Client: What surface does this antibody Fv cover on its target, a PepSY domain-containing protein?

Consultant: The modelled site spans helices, neighbouring strands and nearby loops, mixing charged side chains with hydrophobic ones. All structures and binding changes here come from a computational model judging predicted interfaces, with nothing measured.

Client: The target sequence is: MSEIDMTAADRFMKKISDYYNDLGYPVVWEDVGSERQLEIQFKSESGYFVTATLLAEGNDVVIKDEWGRAQKIKATKGNLEMIKSWSEER

The starting design is: VH: EVQLVESGGGLVQPGGSLRLSCAASGFTFSDYAMHWVRQAPGKGLEWVASIHPGDGRTSYADSVKGRFTISADTSKNTAYLQMNSLRAEDTAVYYCARRDSSSSSPYSIIVGLAYWGQGTLVTVSS VL: DIQMTQSPSSLSASVGDRVTITCRASQSIYNNLAWYQQKPGKAPKLLIYSTNKLQSGVPSRFSGSRSGTDFTLTISSLQPEDFATYYCQQASFLQWTFGQGTKVEIK

Structure prediction before any mutation:
Amino acid sequence: MSEIDMTAADRFMKKISDYYNDLGYPVVWEDVGSERQLEIQFKSESGYFVTATLLAEGNDVVIKDEWGRAQKIKATKGNLEMIKSWSEER
Amino acid sequence: EVQLVESGGGLVQPGGSLRLSCAASGFTFSDYAMHWVRQAPGKGLEWVASIHPGDGRTSYADSVKGRFTISADTSKNTAYLQMNSLRAEDTAVYYCARRDSSSSSPYSIIVGLAYWGQGTLVTVSS
Amino acid sequence: DIQMTQSPSSLSASVGDRVTITCRASQSIYNNLAWYQQKPGKAPKLLIYSTNKLQSGVPSRFSGSRSGTDFTLTISSLQPEDFATYYCQQASFLQWTFGQGTKVEIK
Repeated sequence: MSEIDMTAADRFMKKISDYYNDLGYPVVWEDVGSERQLEIQFKSESGYFVTATLLAEGNDVVIKDEWGRAQKIKATKGNLEMIKSWSEER
Repeated sequence: EVQLVESGGGLVQPGGSLRLSCAASGFTFSDYAMHWVRQAPGKGLEWVASIHPGDGRTSYADSVKGRFTISADTSKNTAYLQMNSLRAEDTAVYYCARRDSSSSSPYSIIVGLAYWGQGTLVTVSS
Repeated sequence: DIQMTQSPSSLSASVGDRVTITCRASQSIYNNLAWYQQKPGKAPKLLIYSTNKLQSGVPSRFSGSRSGTDFTLTISSLQPEDFATYYCQQASFLQWTFGQGTKVEIK
């Protein structure tokens, strides 16, 4: 997929993956059926990894926690900064 | 095109301080994390610290936490490494480096430091 | 921390030889591994990114592969300019760690 074909959600997801990779978090793209999902791993207080999963749905971004609870958000600058804030403490 | 130039190395006594600079050009500075990697004489490579200039977020190797501070000045396209409480084991060539950009796919992770400066030598000795 | 165990520490080889260098990660790092070449007095040069992707300008005699936590750099036919030290680097988990290096010397 070229940059010309990227949706707002695709650009949002790329910014998140580059940001967390540059900070040294484990970042993986996984194919689940026909959908490509971004997985970011965070170290828990107990030392085990907790996974956040993100995927694009049209121009929206879906966030899933490790229990499968899903939240749909818009690909906005405010939401980008909210997701980047996960790198702060815990 | 992409250029990284380190400066500020020199001879310093144990317990002293030194500030390194990494002047960047040829890319949008705030879009890429900048990394410091060092190499002690005759030894391998060691990651030291990273900064994301767009929001100021940083990370540090355990060996330098509390002693080194990485910062960036986006108006000067320059990253800095403030080194305090220097020890003999901090003697090394210090490189700044940056990953490549991806233009072929939004769904790929570019792992690897494609751009490096020529390094600046820090010697910590009495 | 993830330990990267690189082997061998050094090797002697002749021009035309096939050279294999291995890095083992102490836990899964997915495909988040890079290979670097370094010549004396120079900065490292990226050869292979993301396990098996050839960096622009790097000759096709260099290749990378993975089997589980074992990663391999292969030089299919060693050339005079390939005598250098090689490093692997994991970029999956902080702290990012490098292998200790493999020095490839002329026989």

Numbering is sequential along each chain. What does heavy-chain R99H do in CDR-H3?

Consultant: The start has no reliable pose, so the arginine's partners are unknown. The variant scores below it. Histidine is shorter and mostly neutral, but its placement is also too uncertain to explain the result.

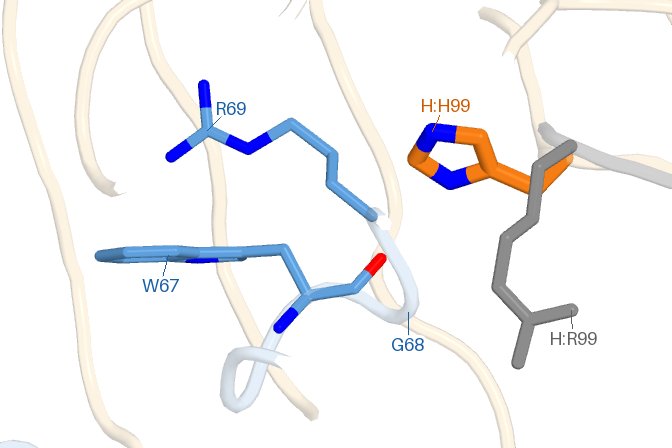
Heavy-chain R99H with target W67, G68 and R69, showing the old side chain in gray, the new in orange and target residues in blue. Dashes in these pictures mark polar contacts in a single prediction; the description keeps to bonds found in a majority of the models.

Client: What about heavy-chain S102W and Y107V with light-chain L94H?

Consultant: These CDR-H3 and CDR-L3 positions have no established contacts. Together the edits bring a predicted loss, and none can be singled out.

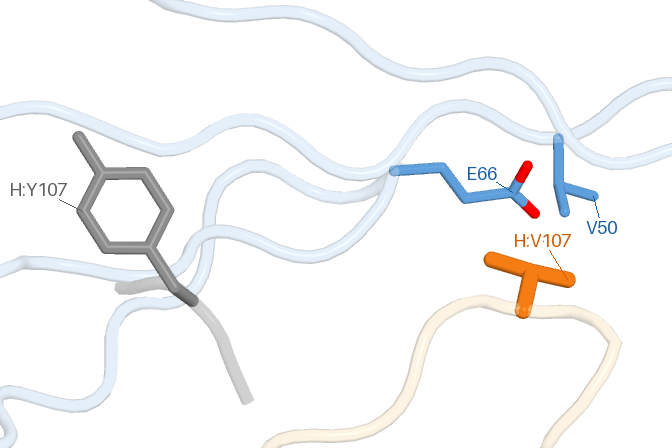
Heavy-chain Y107V with target V50 and E66.

Client: And heavy-chain Y107L alone?

Consultant: It too scores below the start. Leucine keeps hydrophobicity but gives up the ring and hydroxyl. Either might matter, though the pose remains unresolved.

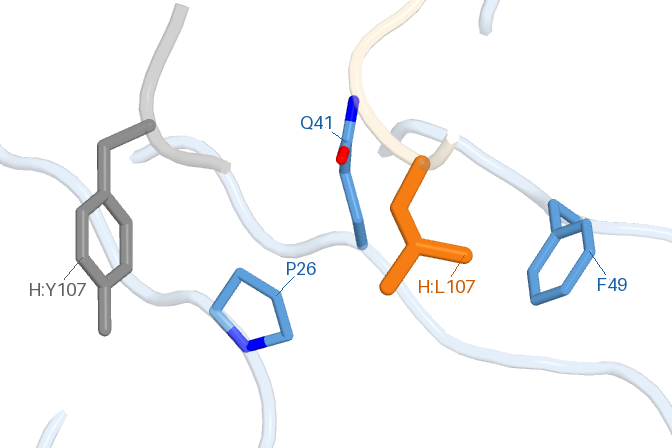
Heavy-chain Y107L with target P26, Q41 and F49.

Client: How does heavy-chain R57S fare in CDR-H2?

Consultant: The modelled interface deteriorates. Serine lacks arginine's reach and charge, but neither residue has trustworthy contacts to compare.

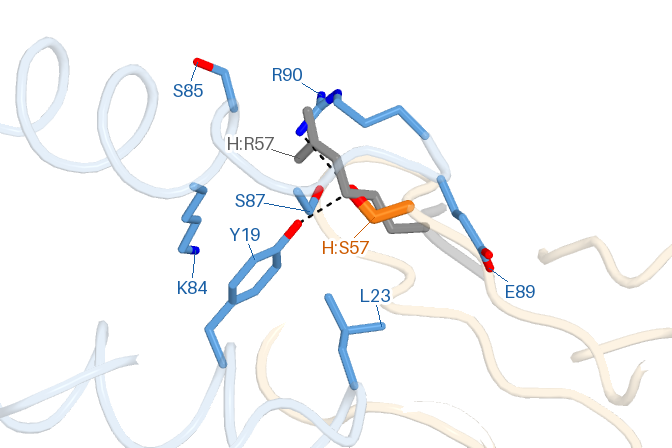
Heavy-chain R57S with target Y19, L23 and S87.

Client: Suppose heavy-chain A33R comes with light-chain Y30S and L94G?

Consultant: Changing CDR-H1, CDR-L1 and CDR-L3 this way gives a predicted loss. One side chain grows while two shrink, and no dependable pose shows which matters.

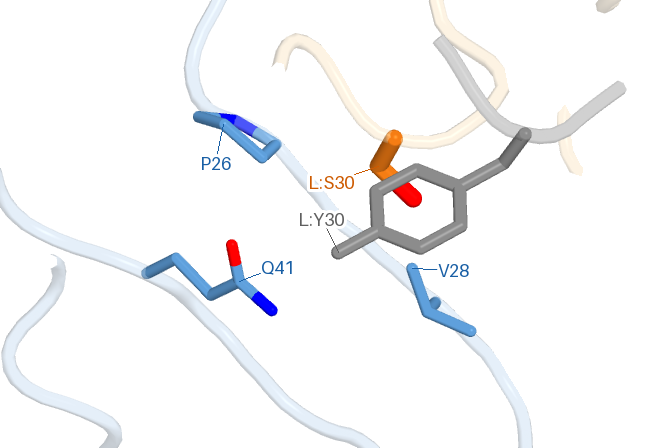
Light-chain Y30S with target P26, V28 and Q41.

Client: What of heavy-chain P106E with light-chain F93W?

Consultant: The pair scores below the start. It removes a backbone constraint from CDR-H3 and enlarges a ring in CDR-L3, with unknown effects on contacts.

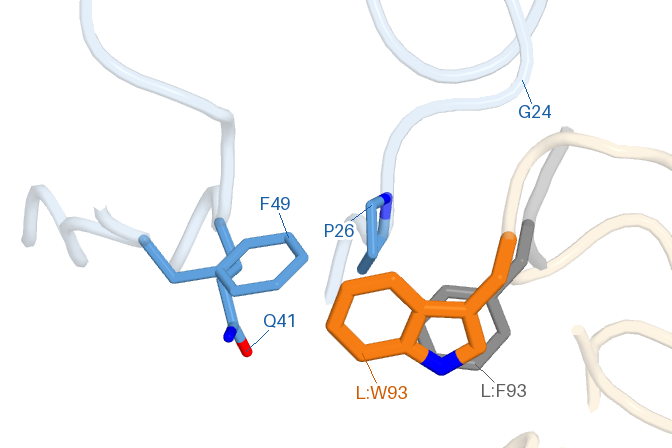
Light-chain F93W with target G24, P26 and F49.

Client: And light-chain F93L by itself?

Consultant: That is a predicted loss. A flat ring may suit this position better than a branched chain, a tentative inference without a settled pose.

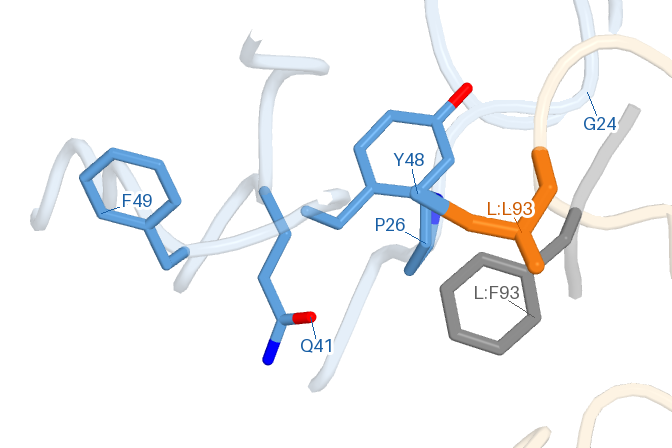
Light-chain F93L with target P26, Y48 and F49.

Client: What happens with heavy-chain R99Y and S105R plus light-chain Y30L?

Consultant: The modelled interface deteriorates. A positive charge moves along CDR-H3 and CDR-L1 loses a ring, but the cause stays unclear.

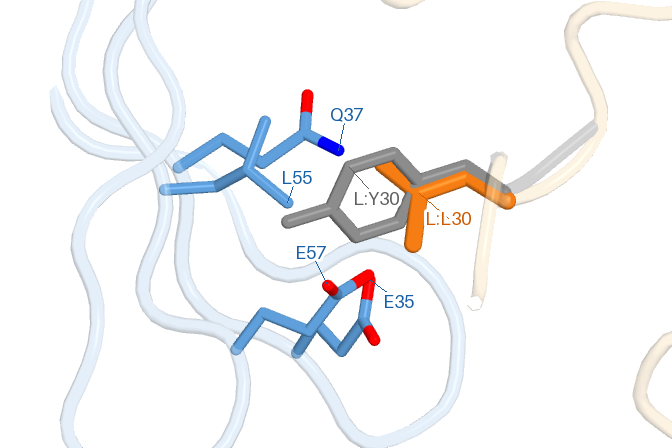
Light-chain Y30L with target E35, Q37 and L55.

Client: How about light-chain N32E in CDR-L1?

Consultant: It scores below the start. A negative charge may be unwelcome here, though no reliable contacts confirm that.

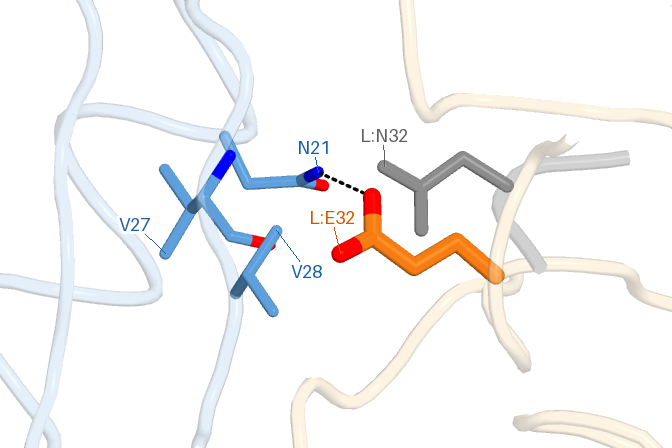
Light-chain N32E with target N21, V27 and V28.

Client: And heavy-chain A33M with I110E?

Consultant: A predicted loss follows. CDR-H1 gains bulk and CDR-H3 trades a hydrophobic residue for an acid, in a complex too uncertain to interpret.

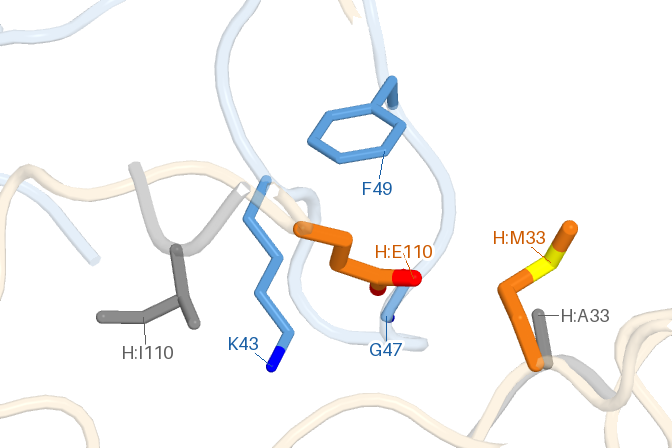
Heavy-chain A33M and I110E with target K43, G47 and F49.

Client: What about heavy-chain V111W with light-chain L94F?

Consultant: This trial scores below the start, which remains the working design. The two added aromatics leave the antibody's position in doubt.

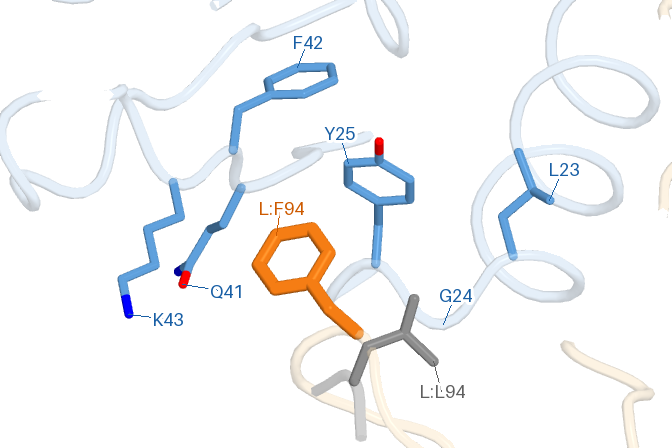
Light-chain L94F with target L23, G24 and Y25.

Client: What does heavy-chain S103D do?

Consultant: This CDR-H3 serine has no known partner. Replacing it brings a predicted gain, and the edit enters the working design. The pose is now clear enough to read, yet the aspartate only grazes target K14. Charge attraction or a changed loop shape might contribute, but so slight a contact does not explain the result.

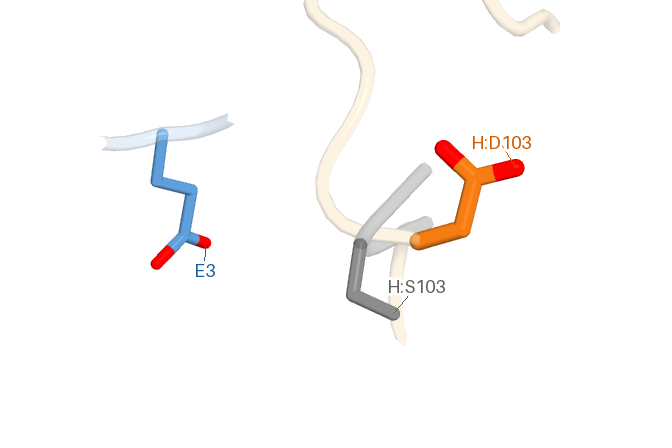
Heavy-chain S103D with target E3.

Client: From there, what about heavy-chain A33P and I109V?

Consultant: Heavy-chain A33 rests against target D22 and hydrogen-bonds to it through the backbone, while heavy-chain I109 lies against target V27 and W29. The modelled interface improves, and both edits carry forward. Proline, which has no backbone NH, keeps the contact with D22 but loses the bond. Valine retains target V27 and meets N21 instead of W29. The smaller side chain may seat CDR-H3 better, but either edit could be responsible.

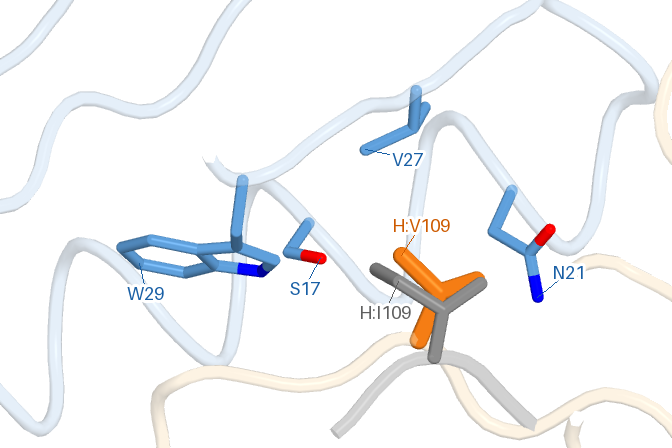
Heavy-chain I109V with target S17, N21, V27 and W29.

Client: And heavy-chain R57Y together with R99Y?

Consultant: Heavy-chain R57 touches target L23 and hydrogen-bonds to S87, and heavy-chain R99 forms a salt bridge with target D22. The variant scores far below the working design, so both arginines stay. It no longer has a credible pose. Tyrosine cannot make that salt bridge, a plausible cause, although the edits are not separated here. The earlier losses with R57S and R99H suggest that both arginines matter.

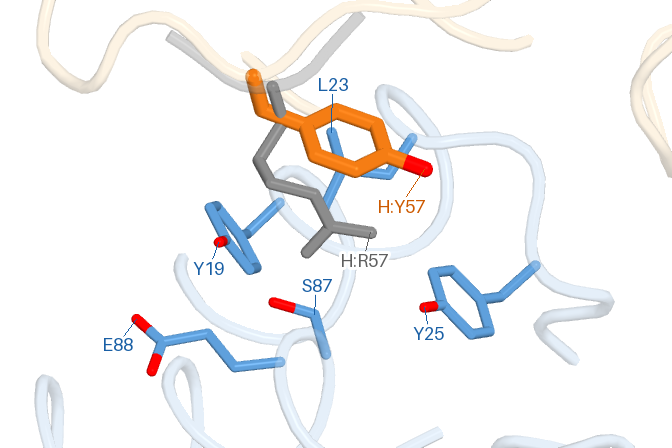
Heavy-chain R57Y with target Y19, L23, S87 and E88.

Client: How does light-chain N32R fare?

Consultant: The asparagine only brushes target V27. Arginine scores above it and joins the working design. It hydrogen-bonds to target N21 and the backbone of Y25 and V27, and lies against P26. Elsewhere, light-chain F93 and L94 gain backbone-to-backbone bonds with target G24, and heavy-chain S102 gains a backbone bond to target K14. A long hydrogen-bond donor probably suits the exposed carbonyls here. That would also fit the loss with glutamate, which cannot donate to them when charged.

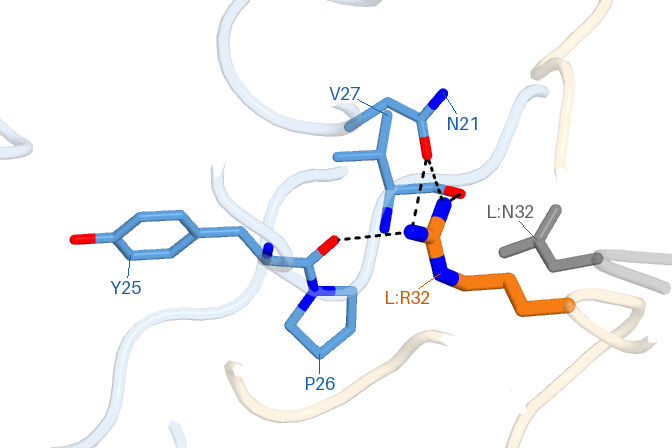
Light-chain N32R with target N21, Y25, P26 and V27.

Client: What about heavy-chain P33A and H52Y with light-chain L94K?

Consultant: Heavy-chain P33 and H52 both touch target D22. Light-chain L94 sits against target G24 and Y25, with its backbone bond to G24. The trial yields a predicted gain, and all three edits are kept.

The restored alanine still touches target D22, while the tyrosine spreads across Y19, D22 and L23. The lysine keeps the G24 bond and Y25 contact, adding hydrogen bonds to target Y25 and the backbone of R90. Heavy-chain R99 now also presses against target D22, though heavy-chain S102 loses its bond to target K14. Broader aromatic packing and lysine's polar tip are likely contributors, but their shares are unknown.

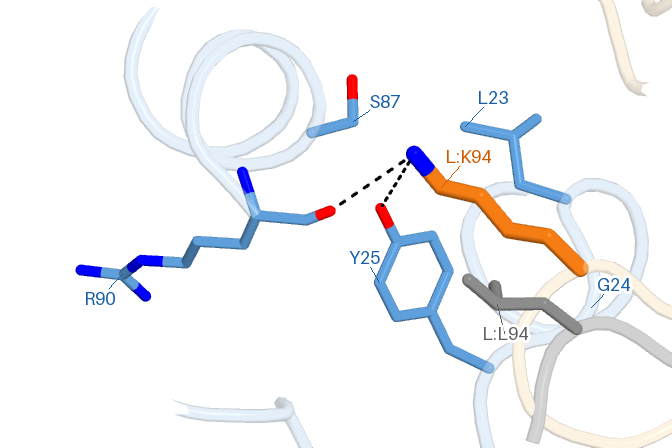
Light-chain L94K with target G24, Y25 and R90.

Client: And heavy-chain A33R and Y107T with light-chain R32S?

Consultant: Heavy-chain A33 touches target D22. Heavy-chain Y107 nestles against target M1, W29 and R36, with a backbone bond to W29. Light-chain R32 bonds to target N21 and the backbone of N21 and Y25, and contacts Y25 and P26. The modelled interface deteriorates sharply, so the working design stands. The variant cannot be placed reliably. Arginine may crowd the alanine's site, while threonine and serine probably sacrifice packing and reach, but no single edit can take the blame.

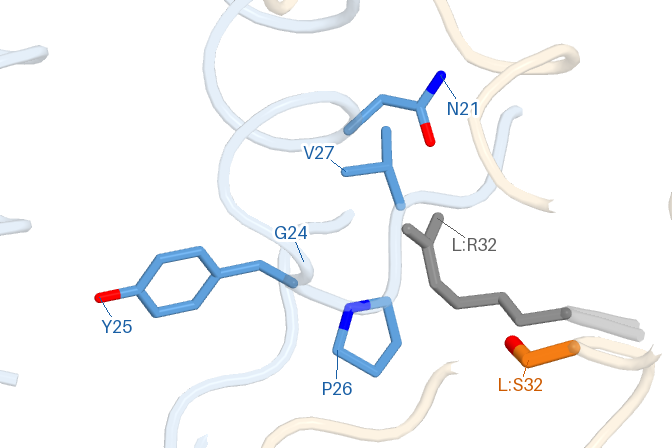
Light-chain R32S with target N21, Y25 and P26.

Client: Which design comes out best overall?

Consultant: The one carrying heavy-chain H52Y, S103D and I109V with light-chain N32R and L94K. It scores far above the start, and its interface is predicted with confidence.

Its sequence is: VH: EVQLVESGGGLVQPGGSLRLSCAASGFTFSDYAMHWVRQAPGKGLEWVASIYPGDGRTSYADSVKGRFTISADTSKNTAYLQMNSLRAEDTAVYYCARRDSSDSSPYSVIVGLAYWGQGTLVTVSS VL: DIQMTQSPSSLSASVGDRVTITCRASQSIYNRLAWYQQKPGKAPKLLIYSTNKLQSGVPSRFSGSRSGTDFTLTISSLQPEDFATYYCQQASFKQWTFGQGTKVEIK

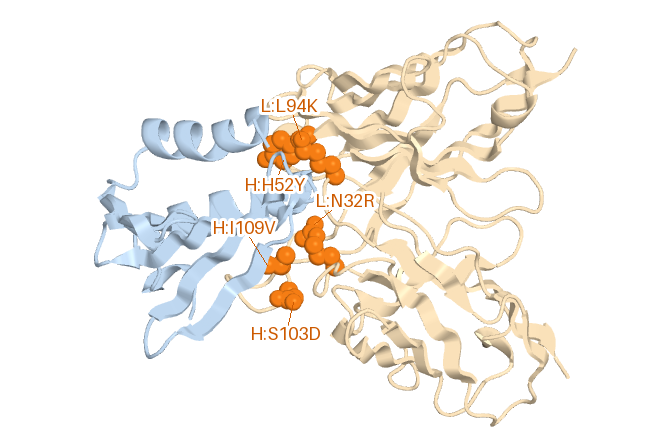
The whole final complex, with the target pale blue, the binder pale orange and side chains that differ from the start as orange spheres.

Client: So what does this target want from a binder?

Consultant: The predictions favor a grip centred on target Y19 through W29. On the helical side, they favor arginine at heavy-chain 99 and 57, forming salt bridges with target D22 and E88 respectively. A compact residue at heavy-chain 33 and tyrosine at 52 fit around target D22, while heavy-chain D55 bonds to target Y19. In CDR-H3, they favor tyrosine at 107 against target W29, a small hydrophobic residue at 109, and aspartate at 103, whose benefit remains unexplained.

Around target G24 to P26, they favor long hydrogen-bond donors at light-chain 32 and probably 94, backbone pairing with G24, and aromatic packing from light-chain Y30, F93 and W96.

They disfavor replacing either heavy-chain arginine, swapping heavy-chain Y107 or light-chain F93 for leucine, and putting an acid at light-chain 32. Bulk at heavy-chain 33 also looks unfavorable, though that evidence comes only from combined edits.